# Interface mutations in a nanobody designed against a nitrite reductase small subunit

The target is the small subunit of nitrite reductase [NAD(P)H] from Bacillota.

Target sequence: MLTKIQVARLDEIDRLGARTVTIGDREVAIFRLSDGTVRALENRCPHKAGRLSEGMVCGAAVHCPLHDWKIDLNSGQVREPDHGQVTVYETEIDEKDGAIYISL

Starting nanobody, numbered sequentially rather than by an antibody scheme: QVQLVESGGGLVQAGGSLRLSCGASGTTRVINVMGWYRQASGKQRELVASIAFFGKTEYADSVKGRFTISRDNAKNTVYLQMNSLKPEDTAVYYCKASPVRLDGNEDYWGQGTQVTVSS

Structure prediction before any mutation:
Amino acid sequence: MLTKIQVARLDEIDRLGARTVTIGDREVAIFRLSDGTVRALENRCPHKAGRLSEGMVCGAAVHCPLHDWKIDLNSGQVREPDHGQVTVYETEIDEKDGAIYISL
Amino acid sequence: QVQLVESGGGLVQAGGSLRLSCGASGTTRVINVMGWYRQASGKQRELVASIAFFGKTEYADSVKGRFTISRDNAKNTVYLQMNSLKPEDTAVYYCKASPVRLDGNEDYWGQGTQVTVSS
């Protein structure tokens, strides 16, 4: 059973930016895309545990800051020629107040 | 702005039991980790027990098997059931809470509650 947790509001995260939260022992990166939508992923690149929240957001991907691995923000898949998977958390936005929820 | 209020401390005979409570207020965000620390006179503050939002616990070796930490997430309240108390458990017990927040951690502490175990 997943637990839905409010983690932020939309106005706290810049477009093409990221913020982080820690829940239990999990650090989650929350990305805001240019269209204003959000994605929530485990904040750890599969290669050498780089912090994805420090990477560059380009379209629907983030570039890991350590070795420029490209992670798809929808699927969590590392794009070719590299490989790996990052956990993606479901997100929900309350349109009334801009609250962002993630399911863990 | 988070405020922590401890209760349940007092004087108890060795072998007895006490139950500490700590309620958190002043936030609508989930509290990631709650816990209890203690400081005996002239000593450094030390972890007694902690419990994460998903229920993972940690205990100091000196209290394992005697103390049980639990939490009520709906009430933002953490409890410490202290059984088989010893004079060595005498200390001021402090509640600690770490709410979920963006880009880091900020810990909040209660004012402390005295526990005195007499022989």

All structures and binding changes are computed, not measured, and reflect how a structure prediction model rates each variant's interface.

## CDR2 and the neighbouring loops

Trial 1 introduces A52N/P99V, and the variant is expected to be a stronger binder than the starting nanobody. In CDR2, A52 has no stable contact with the target, whereas the longer N52 rests against target G24. Nearby, binder F53 gains contact with target I23, and binder F54 with target G24. Position 99 in CDR3 makes no lasting contact as either proline or valine. A closer fit of CDR2 may explain the gain, but removing the proline could also reshape CDR3. Both mutations enter the working design.

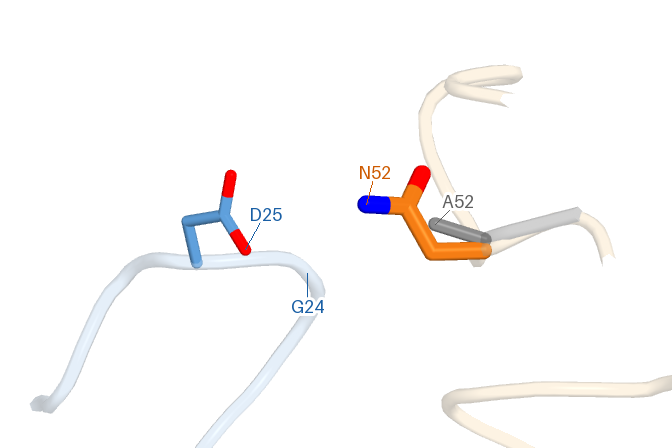
A52N beside target G24 and D25, with the old side chain in gray, the new one in orange and target residues in blue. The close-ups each come from a single predicted structure, whose polar contacts are dashed; the text follows the consensus of the predictions, so the two can differ.

Trial 2, T28Q/D103N, is expected to give a weaker binder. In CDR1, Q28 loses the hydrogen bond that T28 makes to target Q6. In CDR3, N103 keeps the aspartate's hydrogen bonds to target T20, but the neutral amide neither forms a salt bridge with target R19 nor lies against it. Either loss could be responsible, and the pair is dropped.

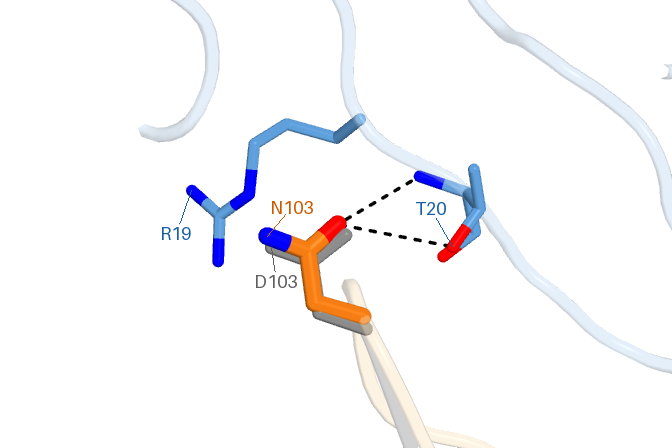
D103N with target R19 and T20.

With F53W/D103S, trial 3 is expected to yield a much weaker binder. F53 lies against the hydrophobic target residues I5 and I23, while the bulkier tryptophan keeps I23 and trades I5 for target T3. The short S103 makes only a hydrogen bond to target R19, giving up the packing and salt bridge there and the bonds to target T20. The losses look greater in CDR3, though the two effects cannot be separated.

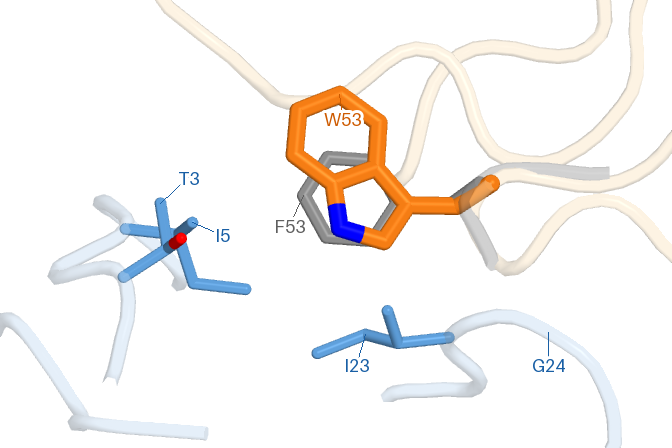
F53W with target T3, I5, I23 and G24.

Trial 4 tests F54Q in CDR2, and a weaker binder is expected. The F54 ring spans target I23, G24, R26 and L104, whereas glutamine only grazes G24 and R26. This partly hydrophobic patch probably suits a broad nonpolar ring better than a flexible polar side chain. F54 stays.

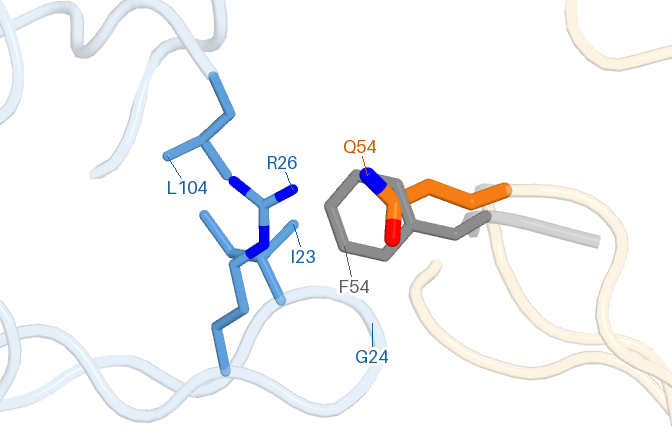
F54Q among target I23, G24, R26 and L104.

## CDR3 at target R19 and T20

The R29S/D103H variant of trial 5 is expected to be a far weaker binder. In the working design, R29 of CDR1 forms a salt bridge with target E12 and a hydrogen bond to the backbone of target V7, while binder D103 pairs with target R19. The model cannot place the variant reliably, so its contacts are unknown. Removing both charge pairs at once is a plausible cause.

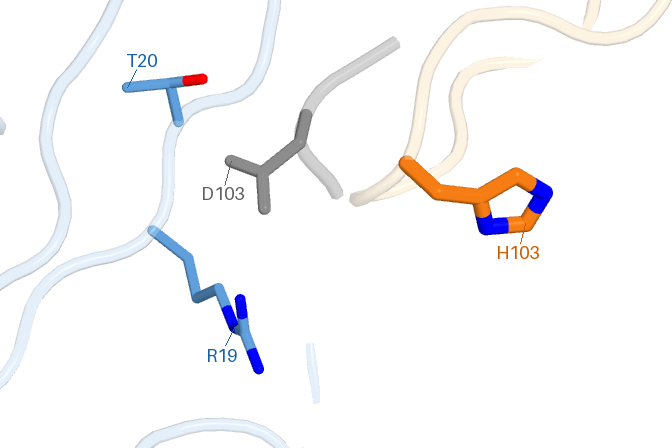
D103H with target R19 and T20.

Trial 6 makes D103E, which is expected to bind about as well as the working design. Although longer by a methylene group, glutamate reproduces the packing and salt bridge with target R19 and the hydrogen bonds to target T20. The site appears to accommodate either acid, and D103 is retained.

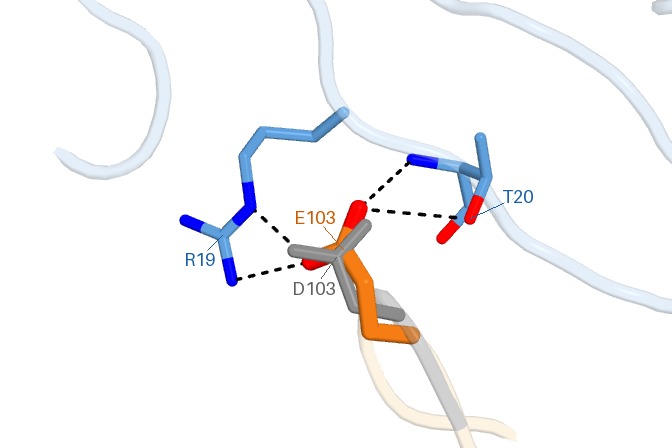
D103E with target R19 and T20.

In trial 7, D103N alone is expected to produce a weaker binder. As in trial 2, the hydrogen bonds to target T20 survive, while the packing and salt bridge with target R19 disappear. Since asparagine is nearly the same size as aspartate, the likely cost is the lost engagement of R19, though charge pairing and packing cannot be told apart here. The mutation is unfavorable even without T28Q and is not kept.

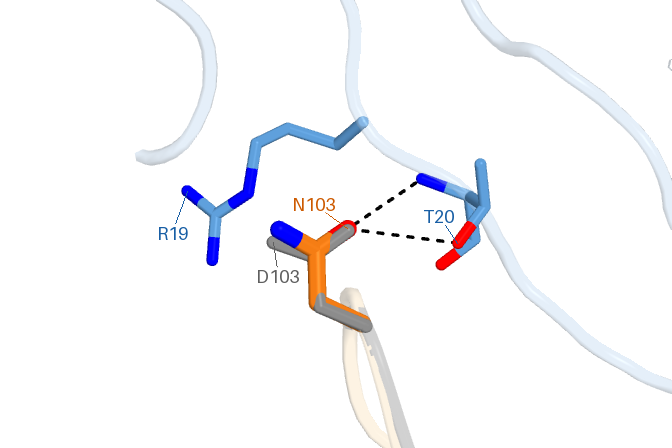
D103N beside target R19 and T20.

## CDR1 and the nonpolar contacts of CDR2 and CDR3

Trial 8 combines F53L/L102Y and is expected to give a weaker binder. L53 only brushes target I5 and I23. In CDR3, L102 sits against target A8, E12 and R19, and the larger tyrosine loses A8. Other contacts go too: the salt bridge from binder R29 to target E12, and the packing of binder F54 and D103 against target R26 and R19, respectively. Such scattered losses suggest a shift of the whole nanobody, which either mutation might cause.

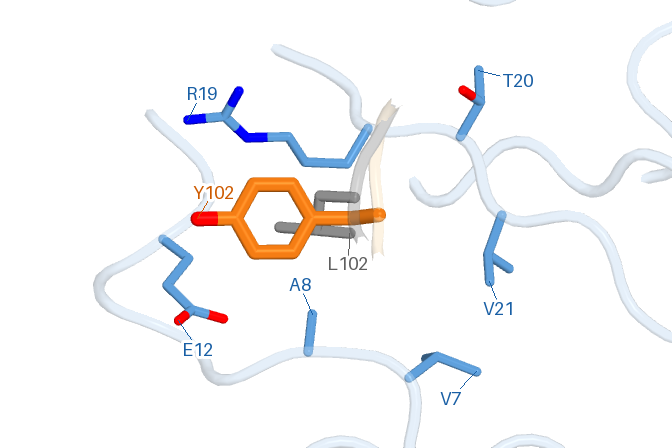
L102Y with target V7, A8, E12, R19, T20 and V21.

For N32T/F54V, in trial 9, a much weaker binder is expected. N32 in CDR1 touches target I23 and hydrogen bonds to the backbone of target T22 and G24, and threonine keeps all but the T22 bond. V54 holds none of the phenylalanine's contacts, probably because it is too short. A new hydrogen bond from binder N105 to the target T22 backbone does not appear to compensate. The result agrees with trial 4, although N32T may share the blame.

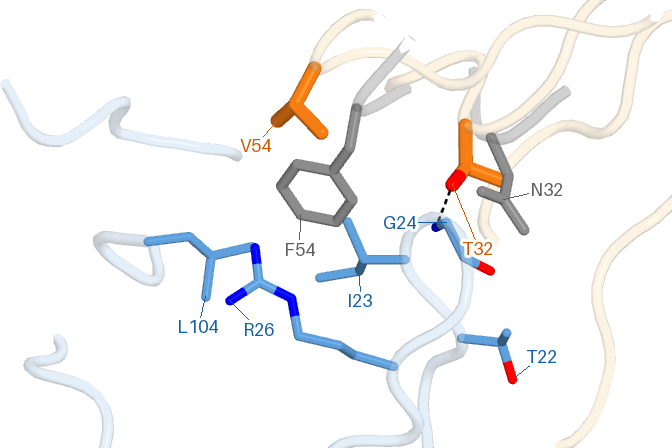
N32T/F54V with target T22, I23, G24, R26 and L104.

Trial 10 introduces N32D/D103E, and this variant is expected to be a stronger binder. D32 keeps the contact with target I23 and the bond to the target G24 backbone, but loses the bond to target T22. E103 preserves the aspartate's interactions. Elsewhere, binder R29 and V100 gain packing against target Q6 and I23, respectively, while binder N52 leaves target G24. Because D103E alone is neutral, the gain probably involves N32D, by itself or with E103, but the contacts do not clearly explain it. Both mutations join the working design.

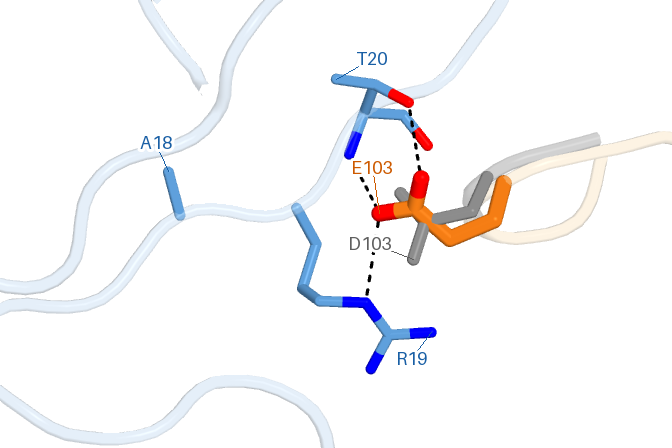
D103E with target A18, R19 and T20.

T28Y, in trial 11, leaves expected binding essentially unchanged. Tyrosine lies against target Q6 in place of the threonine's hydrogen bond, and binder R29 loses its own contact with Q6. The exchange may be roughly even, or position 28 may contribute little. T28 stays.

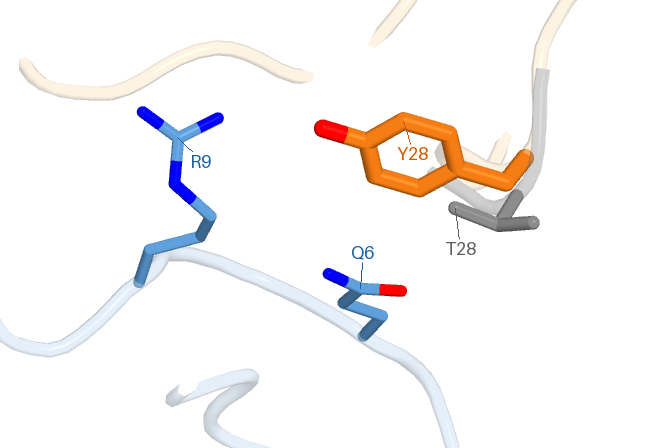
T28Y with target Q6 and R9.

Trial 12 tests R29Y/V100H, which is expected to be a far weaker binder. Tyrosine cannot replace the salt bridge from R29 to target E12, and histidine puts a larger, polar ring where V100 of CDR3 meets the nonpolar target residues V21 and I23. No dependable binding geometry emerges, so both explanations are inferred from the working design, which remains as it is.

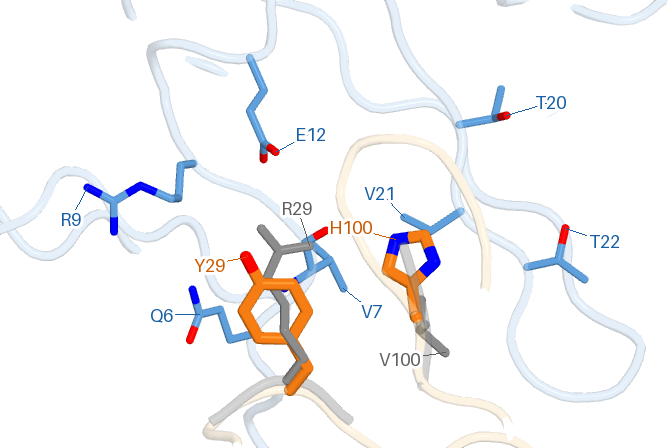
R29Y/V100H laid onto the earlier design's pose, with target Q6, V7, R9, E12, T20, V21 and T22.

## CDR3 position 102 and the CDR2 aromatic pair

In trial 13, L102A/E103K is expected to be neither a stronger nor a weaker binder. A102 still touches target E12 and R19 but no longer reaches target A8. K103 continues to lie against R19, without the salt bridge or the hydrogen bonds to target T20. Binder R29 also leaves target Q6 and comes near the like-charged target R9. The contacts do not explain why these changes cost so little. An acid at 103 is apparently dispensable in this combination, but neither mutation is adopted.

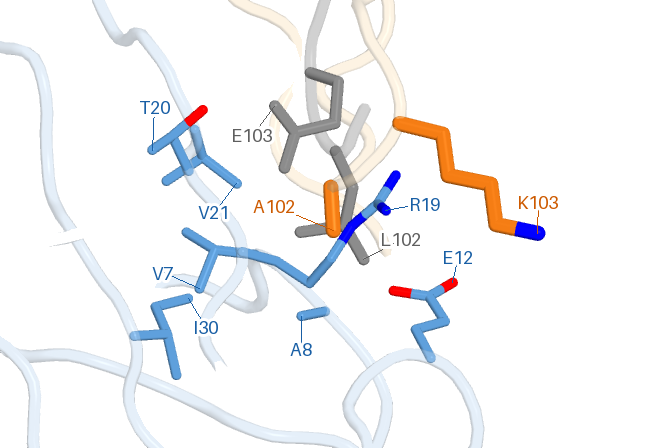
L102A/E103K with target V7, A8, E12, R19, T20, V21 and I30.

Trial 14 makes F53L alone, and a comparable binder is expected. Leucine keeps target I5 but loses target I23. Binder T28 and R29 let go of target Q6, and binder F54 of target R26, while binder N105 gains a hydrogen bond to the target T22 backbone. A smaller hydrophobic side chain thus seems adequate, though F53 is retained. This points toward L102Y as the problem in trial 8, with the caveat that the working design has since changed.

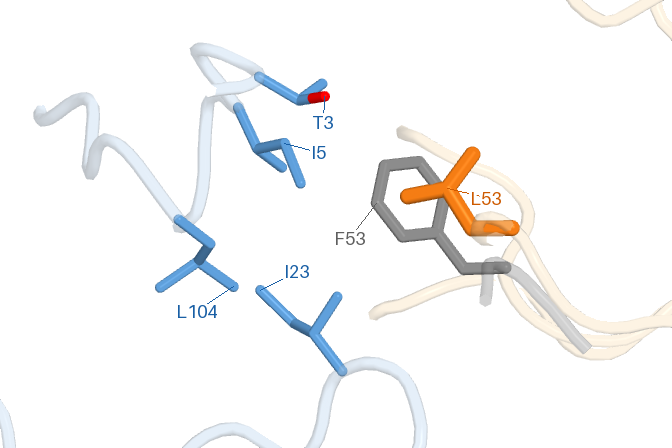
F53L with target T3, I5, I23 and L104.

The L102N variant of trial 15 is expected to be a weaker binder. Of the leucine's contacts with target A8, E12 and R19, asparagine keeps only R19. Binder E103 also loses a hydrogen bond to the target T20 backbone, and binder R29 its contact with target Q6. Since the alanine of trial 13 still touches target E12, losing that contact may be part of the cost.

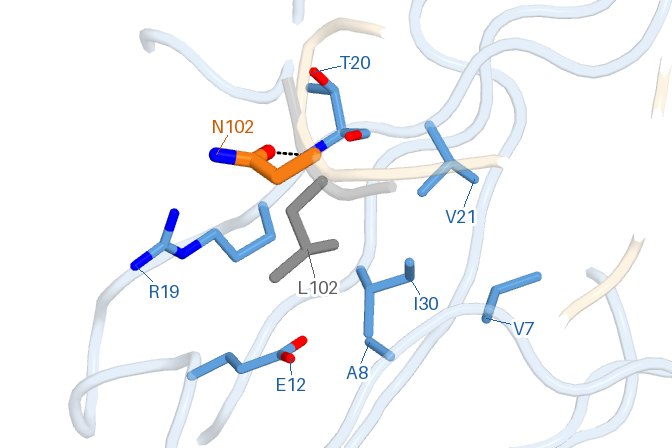
L102N with target V7, A8, E12, R19, T20, V21 and I30.

Trial 16, F53R, is expected to give a much weaker binder. The phenylalanine covers target I5 and I23, and with arginine in its place the model finds no trustworthy arrangement of the complex. A likely reason is the cost of stripping water from a charged group to set it against nonpolar side chains.

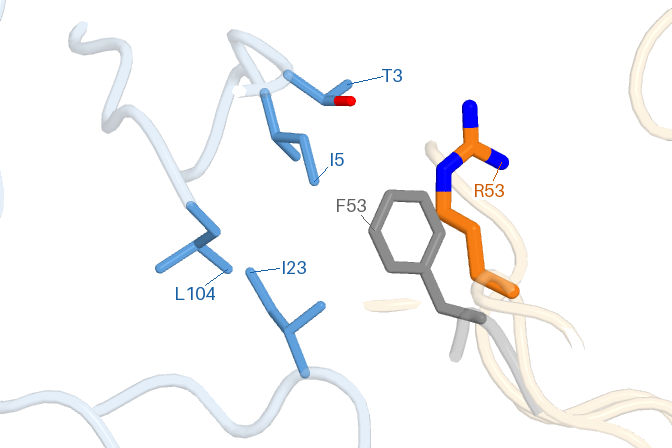
F53R with target T3, I5, I23 and L104.

With F53Y, in trial 17, binding is expected to stay about the same. Tyrosine holds target I23 and loses target I5, the reverse of leucine in trial 14. Position 53 therefore seems to accept an uncharged, largely hydrophobic side chain that covers part of this patch. The working design keeps F53.

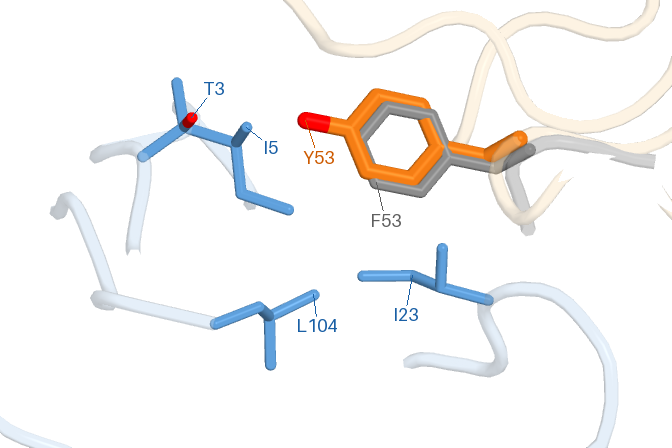
F53Y with target T3, I5, I23 and L104.

Trial 18 introduces L102T, and a stronger binder is expected. Threonine gives up target A8 but stays against target E12 and R19, adds target V21 and forms a hydrogen bond to E12. Binder R29 exchanges its contact with target Q6 for a hydrogen bond to the target V7 backbone. With both a hydroxyl and a methyl group, threonine plausibly matches this mixed charged and nonpolar site better than leucine does. L102T is carried forward.

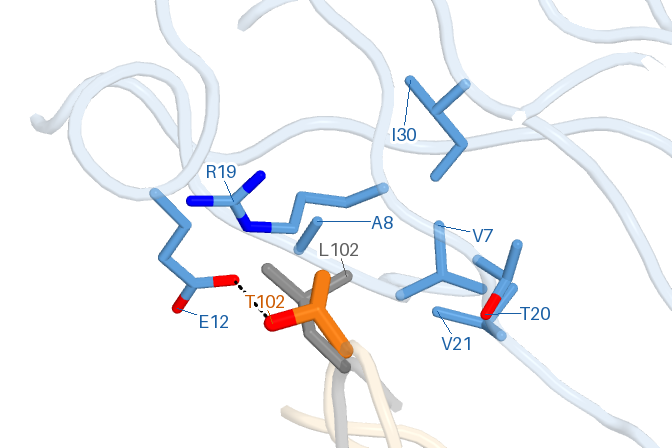
L102T with target V7, A8, E12, R19, T20, V21 and I30.

For trial 19, F54I/T102H, the expectation is a far weaker binder. I54 touches target G24 and D25 but loses the ring's contacts with target I23, R26 and L104. H102 remains against target E12 and R19, without the hydrogen bond to E12 or the contact with target V21. Binder R29 also loses its bond to target V7. Both mutations may contribute, and neither is kept.

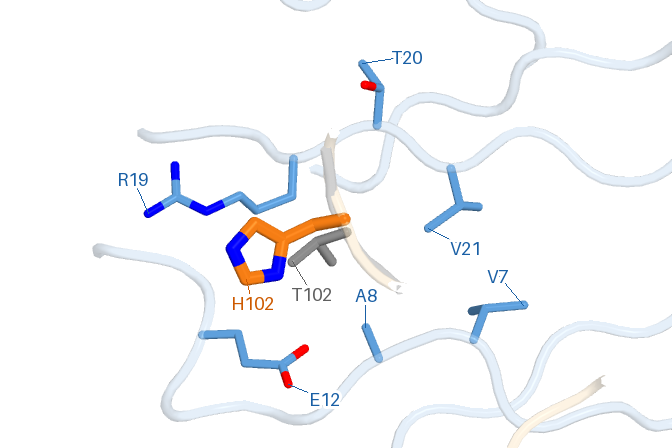
T102H with target V7, A8, E12, R19, T20 and V21.

## The whole interface

The best design comes from trial 18 and carries N32D/A52N/P99V/L102T/D103E. It is expected to be a much stronger binder than the starting nanobody, and its interface is predicted with confidence.

Final sequence: QVQLVESGGGLVQAGGSLRLSCGASGTTRVIDVMGWYRQASGKQRELVASINFFGKTEYADSVKGRFTISRDNAKNTVYLQMNSLKPEDTAVYYCKASVVRTEGNEDYWGQGTQVTVSS

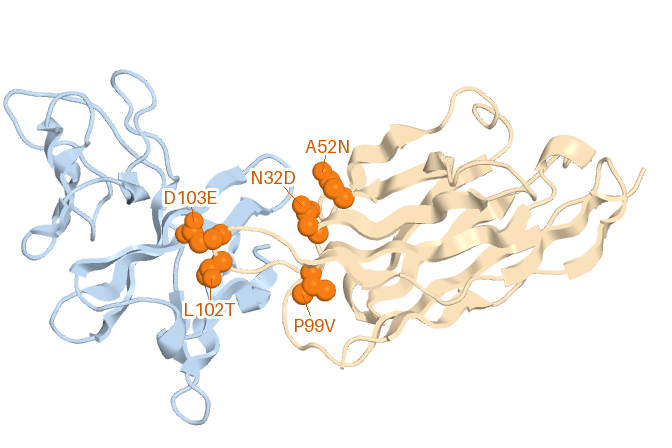
The final complex, with the target in pale blue, the binder in pale orange and side chains that differ from the start as orange spheres.

The predictions favor a binder that covers the hydrophobic surface of target I5, V21, I23 and L104, here with V30, F53, F54 and V100. Binder position 54 does best with phenylalanine, as every variant replacing it fares worse. Position 53 accepts phenylalanine, leucine or tyrosine, but not arginine.

Around this surface, the favored contacts are polar. Binder R29 pairs with target E12 and bonds to the target V7 backbone, D32 bonds to the target G24 backbone, and a compact threonine at 102 links target E12 and V21. At binder position 103, either acid lies against target R19 and hydrogen bonds to target T20. Staying against R19 may matter more than the salt bridge, which is not evident in the final complex and is absent from the tolerated L102A/E103K variant.

The predictions disfavor glutamine at binder position 54 and asparagine at 102 or 103. Replacing R29, placing bulky rings at 100 or 102, tryptophan at 53, and serine or histidine at 103 also look unfavorable, although that evidence comes only from paired mutations.